A Nanobody for a Treponema DUF5104 Protein, Swap by Swap

The target is a DUF5104 domain-containing protein from an unclassified Treponema, and the binder is a nanobody; residues are numbered sequentially along each chain as shown.

Target sequence: MKKLFYVVVYGMILFTEGWGWPLIFQDMKHIEKKKAEALLLAIKNKDKISFKKHFIPHIEHFSSHYDEDVDHLFERFQIQTYEVIDVMVYESALYQDGEGIVQWNVSMLIATDIGELRLMFVDVRKDYRHKENVGIRGLFLLEERKADEIDFDDFDLSTLPYGVYVESIK

Starting nanobody, the first parent sequence: QVQLQESGGGLVQAGGSLRLSCVASGRISDNYISVWFRQAPGKERKFVAAIFLGVTSYAESVKGRFTISRDNAKNTVHLQMNSLKPEDTAVYYCHSKHFWLGREYWGKGTQVTVSS

Predicted structure:
């Protein structure tokens, strides 16, 4: 079994200070920043349909409370203004005999009218076995000030369970 | 809060070796991006080496001579510097950034002087 890992690091802080890493990482950050902005716009507009379109097909088969969890997220986070101020992304993949999944593991700091939020998600970029299986498979949204209450040193976002999580992983 | 402390600098002859250490006061793990920078007098701070999730990256000027490594059990990041040149003379800074939280920490630096 082969594992191939990429390091795509240093978000906007290092970017603005001129410590830029390889240019291909800028494309990944740009892509995921635009996706996050679409998600945040859907939340602002209370548009659950547009929000759910960013997820993998049939996600409710993998997360039985998916619809309720989306409802909870929209009730909990009622935002009017937002700005993505830091984007961190890295790619992880597992290949075996030309099969596997390539995913991007994303963390962002979001400034909003209700305070700073931490948005994290796993975005499936390619599934060699099931080519339609592209999109977000797991999303976690919480207040930034509460992020320290979670033991992220033992947390591996690349293994985030399917579905939507608000402030805790059930 | 995490604090970083460099050690292992000093005066060495060209062609010699030094091993720098960066010890964190709190837990560091594979979720941290660890970086060495250096700054020569009157010059900008420059990237030297980085490690994240066991993957390493080096500035072209140090490839093949320097090796970055991490010991999570000891909360320590190392920079092994071989075949040192006078151009390597600088203050070396340890830097760490938590990938998920985005928080950054800097050491105060350790002087490396390579005499010709």
């Amino acid at each position: 079994m082969k594992k191939l890992f990429y390091v795509v690091v240093y978000g906007m802080i290092l970017f603005t200070e001129g410590w830029g890493w390889p240019l291909i990482f800028q494309d990944m950050k740009h892509i995921e920043k635009k996706k996050a902005e679409a998600l945040l716009l859907a939340i602002k507009n209370k548009d659950k349909i547009s929000f759910k379109k960013h997820f993998i097909p049939h996600i409710e088969h993998f997360s039985s409370h998916y619809d309720e969890d989306v409802d909870h997220l929209f009730e909990r986070f009622q935002i009017q203004t937002y700005e993505v101020i830091d984007v961190m992304v890295y790619e992880s993949a597992l290949y075996q005999d030309g099969e596997g999944i390539v995913q991007w593991n994303v963390s962002m700091l979001i400034a909003t009218d209700i305070g700073e939020l931490r948005l994290m998600f796993v975005d499936v970029r390619k599934d060699y076995r099931h080519k339609e299986n592209v999109g977000i498979r797991g999303l976690f949204l919480l207040e930034e000030r509460k992020a320290d209450e979670i033991d992220f040193d033992d947390f591996d976002l690349s293994t985030l369970p399917y579905g939507v999580y608000v402030e805790s992983i059930k | 809060q995490v604090q970083l402390q460099e050690s292992g600098g000093g005066l060495v002859q060209a062609g010699g070796s030094l091993r720098l250490s960066c010890v964190a006061s709190g837990r560091i793990s594979d979720n941290y991006i660890s970086v060495w920078f250096r700054q020569a007098p009157g010059k900008e701070r420059k990237f030297v080496a980085a490690i994240f999730l066991g993957v390493t990256s080096y500035a072209e000027s140090v490839k093949g001579r320097f090796t970055i490594s991490r010991d999570n059990a000891k909360n320590t990041v190392h920079l092994q510097m071989n075949s040192l040149k006078p151009e390597d003379t600088a203050v070396y800074y340890c830097h760490s950034k938590h990938f998920w939280l985005g928080r950054e920490y800097w050491g105060k630096g350790t002087q490396v002087t390579v005499s010709s």

Every structure and every outcome below comes from computation, as a forecast of how good the interface looks, and none of it has been tested in the laboratory.

The first variant is I33V/W100Y, which trims a side chain in CDR1 and replaces one large aromatic residue with another in CDR3. It is predicted to bind far more tightly than the parent sequence, so both swaps are carried forward. In the parent, binder I33 packs against target Y10, while binder W100 packs on target M120 and L157 and its backbone hydrogen-bonds to S107 and R118. After the swaps V33 has only slight contact with target Y10 and M88. Y100 keeps the backbone bond to R118, loses the one to S107, and packs on a wider greasy patch of M120, F152, F155 and L157. Its side chain also hydrogen-bonds to the backbone of L157. Tyrosine is both aromatic and polar, which probably suits a site offering both kinds of contact. The modelled pose shifts too, and the swaps came together, so the gain can't be assigned to either one.

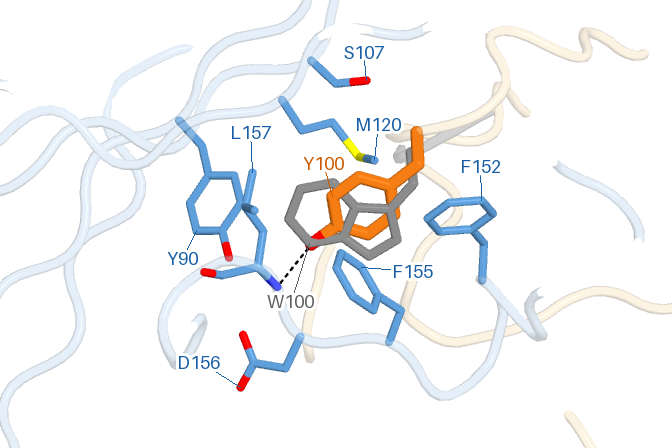
W100Y in close-up, with the old side chain in gray, the new one in orange and target residues S107, M120, F152, F155 and L157 among those in blue. Each close-up shows one of several predicted models, with close polar atoms joined by dashes; the text follows the consensus of the predictions, so the two can differ.

Next comes F52Y, a swap in CDR2 that adds a single hydroxyl group to an aromatic ring. Computed binding goes down by a large margin, and F52 stays in the parent sequence. There, binder F52 packs against target V8, Y10 and Y90, a mostly hydrophobic setting. With Y52 the model no longer settles on a trustworthy placement, so there are no new contacts to read. One inference is that the added polar group sits poorly in a place that favors a purely greasy ring.

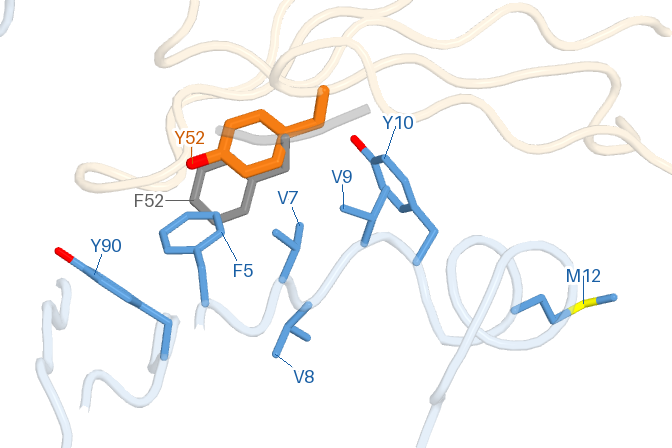
F52Y in close-up, near target residues V8, Y10 and Y90.

S57D puts an acidic side chain in place of a small polar one, also in CDR2. By the score the variant is level with the parent sequence, which is kept. Binder S57 only grazes target M12, and D57 makes no lasting contact at all. Elsewhere, binder F37 gains packing on target W19, while binder R27 loses its salt bridge with target D154. Since neither side chain does much at this spot, it is reasonable to infer that the swap had little to alter directly.

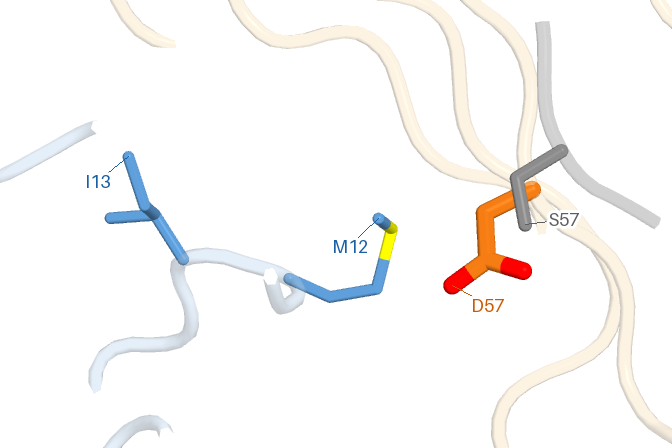
S57D in close-up, near target residues M12 and I13.

Y100E returns to CDR3 and exchanges the tyrosine for a negatively charged glutamate. The variant is computed to be strongly unfavorable, and Y100 remains. In the parent sequence, binder Y100 packs on target M120, F152, F155 and L157, and it hydrogen-bonds to the backbone of L157. For E100 the model offers no dependable arrangement. A charged side chain is likely to be a poor match for so many hydrophobic neighbors, and that would fit the large drop.

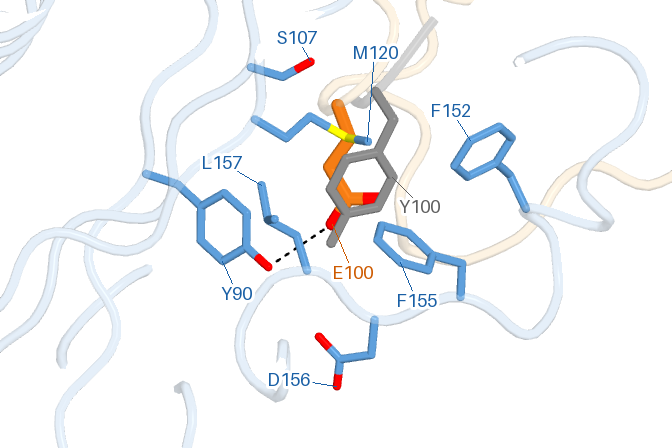
Y100E in close-up, near target residues M120, F152, F155 and L157.

F99L, one position earlier in CDR3, trades an aromatic ring for a smaller aliphatic side chain. This swap is predicted to impair binding badly, so F99 is retained. Binder F99 packs on target M88, V89, Y90 and S107, whereas L99 keeps only Y90. The modelled pose moves, and binder Y100 picks up both packing and a hydrogen bond with target Y90, yet these gains don't rescue the variant. The smaller side chain probably covers too little of this patch.

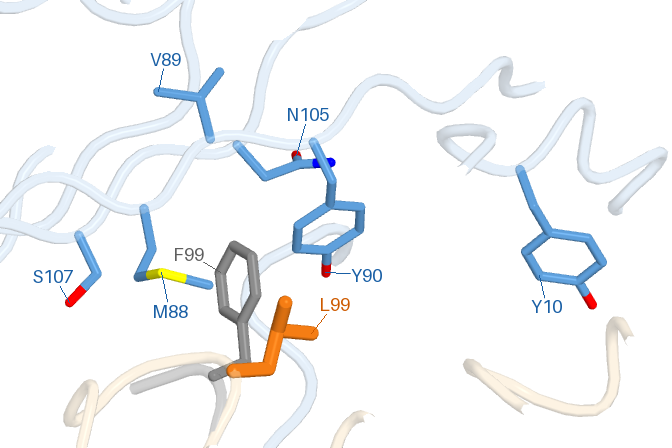
F99L in close-up, near target residues M88, V89, Y90 and S107.

L53N/Y100F changes two loops at once, placing a polar amide in CDR2 and removing the tyrosine's hydroxyl in CDR3. Against the parent sequence the variant is far inferior by the score, and neither swap is kept. Binder L53 had packed on target Y90; N53 has only passing contact with F5 and V7. F100 packs on target Y90, S107, F155 and L157, but without the hydroxyl it can't make the side-chain bond to the backbone of L157. The pose also shifts, and binder S29 and H98 both lose hydrogen bonds to target D153. The loss belongs to the pair, since nothing here separates the two swaps.

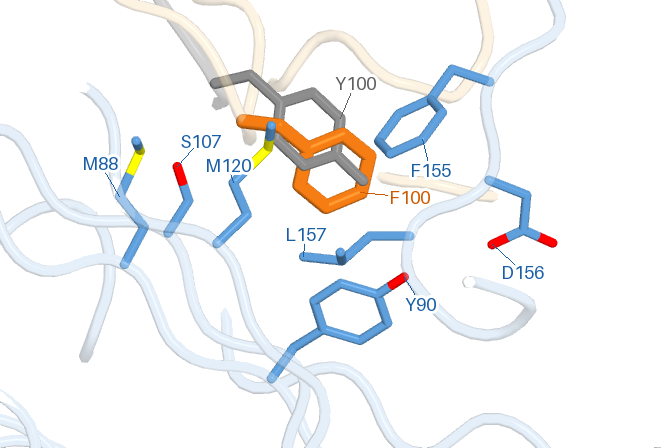
Y100F in close-up, near target residues Y90, S107, F155 and L157.

Y100I tests an aliphatic side chain at the same CDR3 position, this time alone. Computed binding is essentially unchanged, and the parent sequence keeps its tyrosine. I100 still packs on target M120, F152 and F155, and its backbone hydrogen-bonds to both S107 and R118. What disappears is the packing on L157 and the side-chain bond to that residue's backbone. The pose shifts somewhat. Isoleucine is bulky and hydrophobic, so it can plausibly hold much of the greasy contact, and the tyrosine's hydrogen bond does not look indispensable.

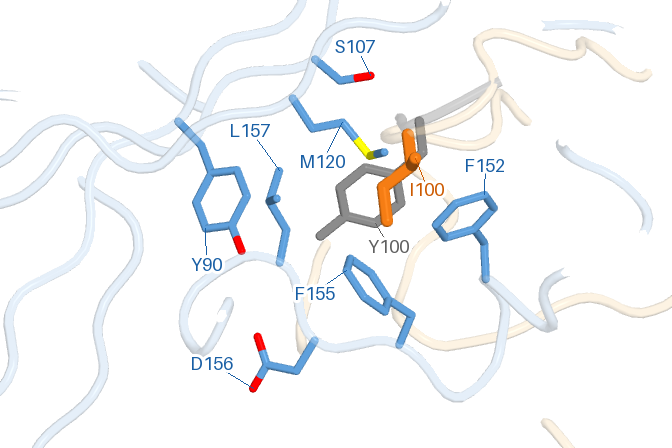
Y100I in close-up, near target residues M120, F152, F155 and L157.

Y32F/Y100F removes a hydroxyl from each of two tyrosines, one in CDR1 and one in CDR3. The variant is predicted to bind much more weakly than the parent sequence, and both tyrosines stay. Binder Y32 has only light contact with target D153, and F32 has none that lasts. F100, meanwhile, retains packing on target M120, F152, F155 and L157, with backbone bonds to S107 and R118. The side-chain bond to the backbone of L157 is gone, as is the hydrogen bond from binder H98 to target D153, and the pose moves. Y100I also gave up the L157 bond at no computed cost, so that loss alone is not a convincing explanation. The cause remains open.

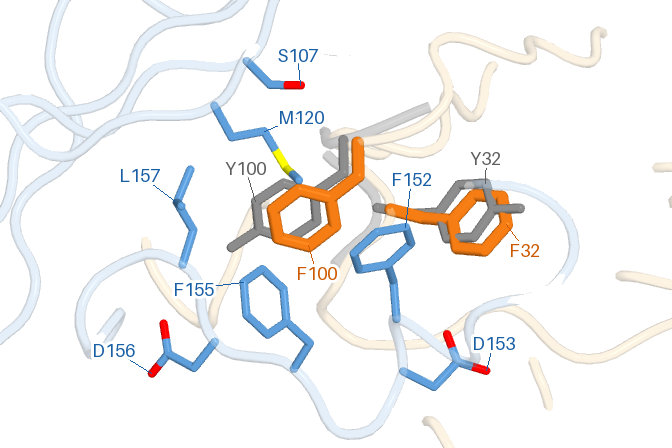
Y32F and Y100F in close-up, near target residues D153, M120, F152, F155 and L157.

G102Q gives CDR3 a long polar side chain where there had been none. Computed binding goes up, and Q102 joins the parent sequence. Binder G102 barely meets target D86. Q102 packs on target D86 and M88 and hydrogen-bonds to S107 and R118, including the backbone of S107. The pose shifts as well, but because this swap was made alone, the predicted gain can be credited to it. The likely reason is reach: glutamine extends polar groups toward a surface that glycine leaves untouched.

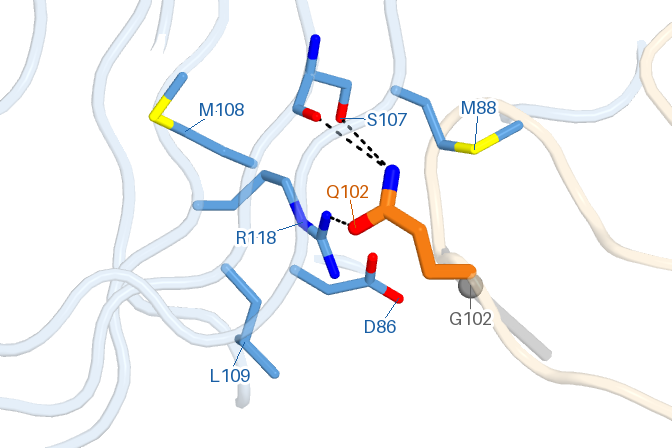
G102Q in close-up, near target residues D86, M88, S107 and R118.

A50L/Q102R enlarges a small CDR2 residue and replaces the new CDR3 glutamine with a positively charged arginine. The variant is inferior by the score, so A50 and Q102 are kept. Binder A50 hardly meets target M12, and L50 does no better against I13. The bigger change is at 102, where Q102's contacts with target D86, M88, S107 and R118 give way to a salt bridge between R102 and E116, plus a backbone hydrogen bond to E144. The pose shifts, and backbone bonds from binder Y100 to S107 and from L101 to R118 are lost, though L101 gains packing on A147 and F99 gains packing on S107. A new salt bridge evidently doesn't guarantee a better prediction. The two swaps' shares can't be told apart.

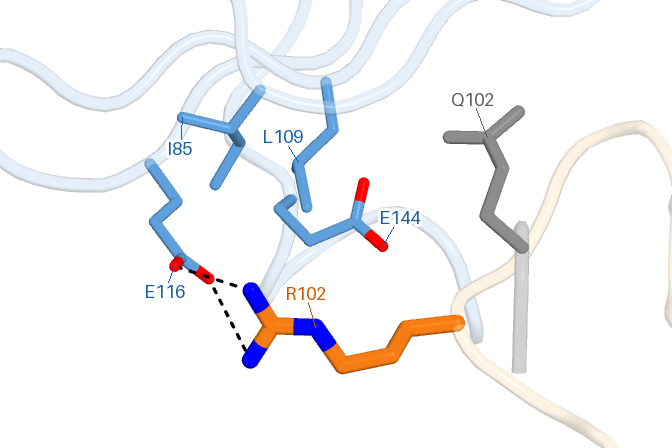
Q102R in close-up, with the old binder laid onto the new pose, near target residues E116 and E144.

S29A/F52M removes a hydroxyl from CDR1 and turns the CDR2 phenylalanine into a flexible, nonaromatic side chain. This combination is computed to be highly unfavorable, and the parent sequence stands. Binder S29 hydrogen-bonds to target D153 and packs on it; A29, with no polar group in its side chain, only brushes it. Binder F52 packs on target M12 and Y90, while M52 has slight contact with Y90 alone. As the pose shifts, binder R27 loses its salt bridge with D151, N31 its bond to the backbone of F155, and H98 its bond to D153. New packing of N31 on F152 and of L101 on A147 does not make up for this. Both swaps weaken local contacts, so the blame may be shared.

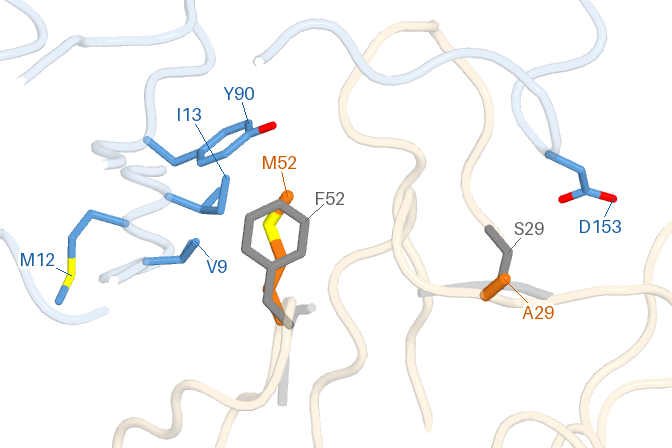
S29A and F52M in close-up, near target residues D153, M12 and Y90.

S29T/Y32W/S57N makes three swaps, two in CDR1 and one in CDR2. The variant is superior to the parent sequence by the score, and all three are carried forward. T29 preserves what S29 did, packing on target D153 and hydrogen-bonding to it. Binder W32 now hydrogen-bonds to D153, which Y32 only touched lightly. N57 packs on target W21, where S57 had packed on M12. The pose shifts too. An extra polar contact with the acidic D153 may help, but the improvement belongs to the three swaps together.

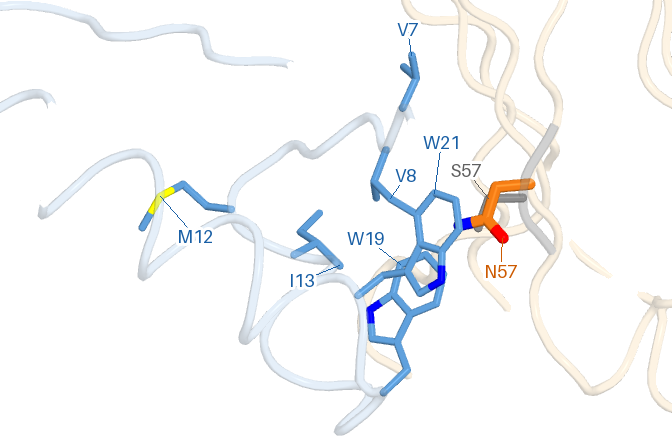
S57N in close-up, near target residues M12 and W21.

R27I/F52V replaces a positively charged CDR1 residue with a hydrophobic one and shrinks the CDR2 phenylalanine. It is predicted to bind far more weakly, leaving R27 and F52 in place. In the parent sequence, binder R27 forms a salt bridge with target D151 and packs on D153, while F52 packs on V7 and Y90. The variant yields no pose reliable enough to interpret. Isoleucine cannot form a salt bridge, and valine is much smaller than phenylalanine, so either swap could plausibly do harm. Their effects were not separated.

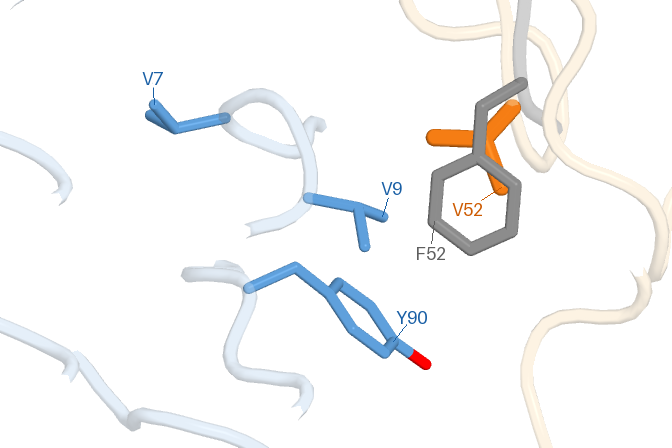
F52V in close-up, near target residues V7 and Y90.

L101S puts a small polar side chain in place of a larger hydrophobic one in CDR3. Computed binding drops sharply, and L101 is kept. Yet the listed contacts look much alike: S101 still packs on target F152, and its backbone still hydrogen-bonds to R118. Binder Q102 even gains hydrogen bonds to target D86, one of them to its backbone. The contacts therefore don't account for the result. Serine's smaller, more polar side chain may simply fill this place less well.

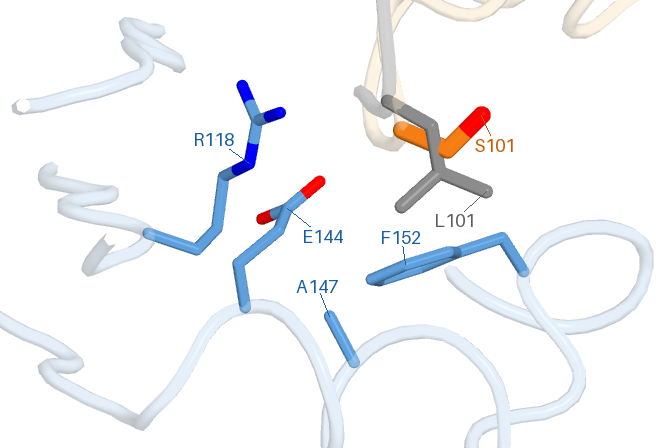
L101S in close-up, near target residues R118 and F152.

V35Y introduces a large aromatic side chain at a CDR1 position that has no steady contact with the target. The variant is predicted to be far worse than the parent sequence, and V35 stays. Y35 does reach the target, packing on W21, and binder F99 gains packing on S107 while N31 gains packing on F152. But the pose shifts, N31 loses its bond to the backbone of F155, and R27 exchanges its salt bridge with D151 for one with D153. The much larger side chain probably disturbs its surroundings more than its new contact repays.

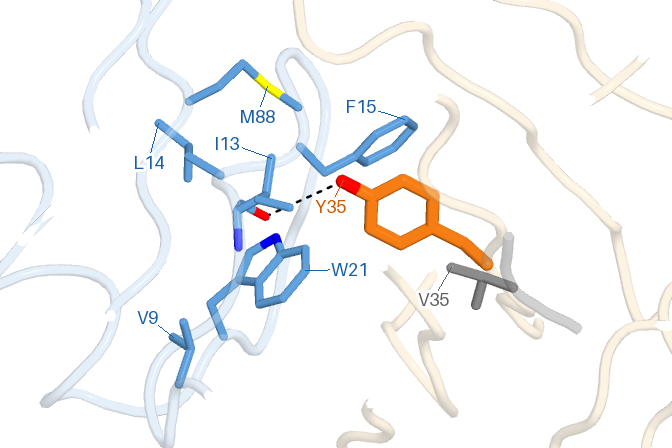
V35Y in close-up, near target residue W21.

T29I/F52M/L101I alters CDR1, CDR2 and CDR3 together, using hydrophobic side chains throughout. By the score it falls far below the parent sequence, and none of the three is kept. The parent's T29 hydrogen-bonds to target D153, F52 packs on V7 and Y90, and L101 packs on F152 with a backbone bond to R118. No confident geometry replaces them. Isoleucine at 29 cannot supply a side-chain hydrogen bond, which may contribute, but the three effects can't be disentangled.

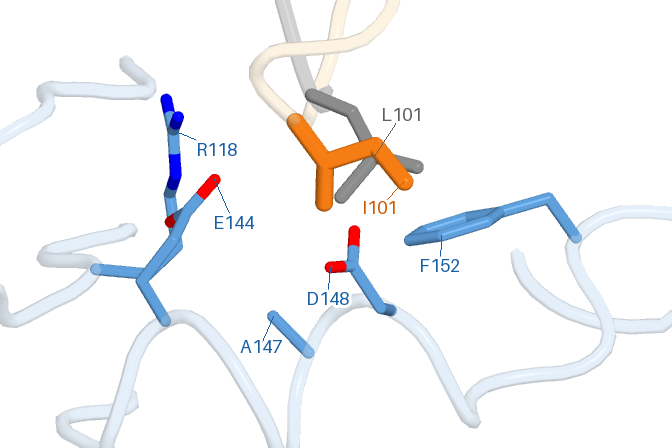
L101I in close-up, near target residues R118 and F152.

The best design overall is therefore the parent sequence that came out of S29T/Y32W/S57N. It differs from the starting nanobody by S29T, Y32W, I33V, S57N, W100Y and G102Q, and it is predicted to bind far more tightly.

Best nanobody: QVQLQESGGGLVQAGGSLRLSCVASGRITDNWVSVWFRQAPGKERKFVAAIFLGVTNYAESVKGRFTISRDNAKNTVHLQMNSLKPEDTAVYYCHSKHFYLQREYWGKGTQVTVSS

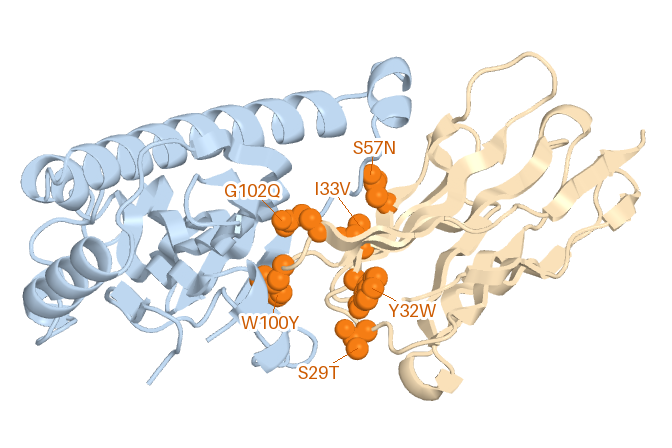
The whole complex of the best design, with the target in pale blue, the binder in pale orange and the side chains that differ from the start as orange spheres.

What does this target want from a binder? The predictions favor a hydrophobic core flanked by polar and charged contacts. At the core, binder F52 and F99 pack around target Y90, with F99 also covering M88 and V89. Position 99 favors phenylalanine over leucine. Position 52 favors phenylalanine over tyrosine; methionine and valine also did badly there, but only alongside other swaps. L53 adds packing on Y90, and the one variant with asparagine there fared poorly, again in company.

Position 100 faces target M120, F152, F155 and L157. Tyrosine and isoleucine are predicted to serve about equally well, while glutamate is best avoided. Phenylalanine appeared only in losing pairs, so its own effect is uncertain. At 101 the predictions favor leucine over serine, even though the contacts don't show why. At 102 they favor glutamine over glycine, and arginine looks less promising, though it was tried only together with A50L.

Around target D151 and D153, the best design uses a positive charge at R27 and side chains able to hydrogen-bond at T29 and W32. Losing such groups at 27 or 29 went with large predicted losses, always in combination with other swaps. K97 and R103 form modelled salt bridges with target D86 and D148, and since neither was varied, keeping them is the cautious choice. Position 57 tolerates aspartate, and asparagine belongs to a favorable trio. Finally, the predictions advise against a bulky tyrosine at 35, and against judging any swap by a single new contact: several variants gained one and still lost ground.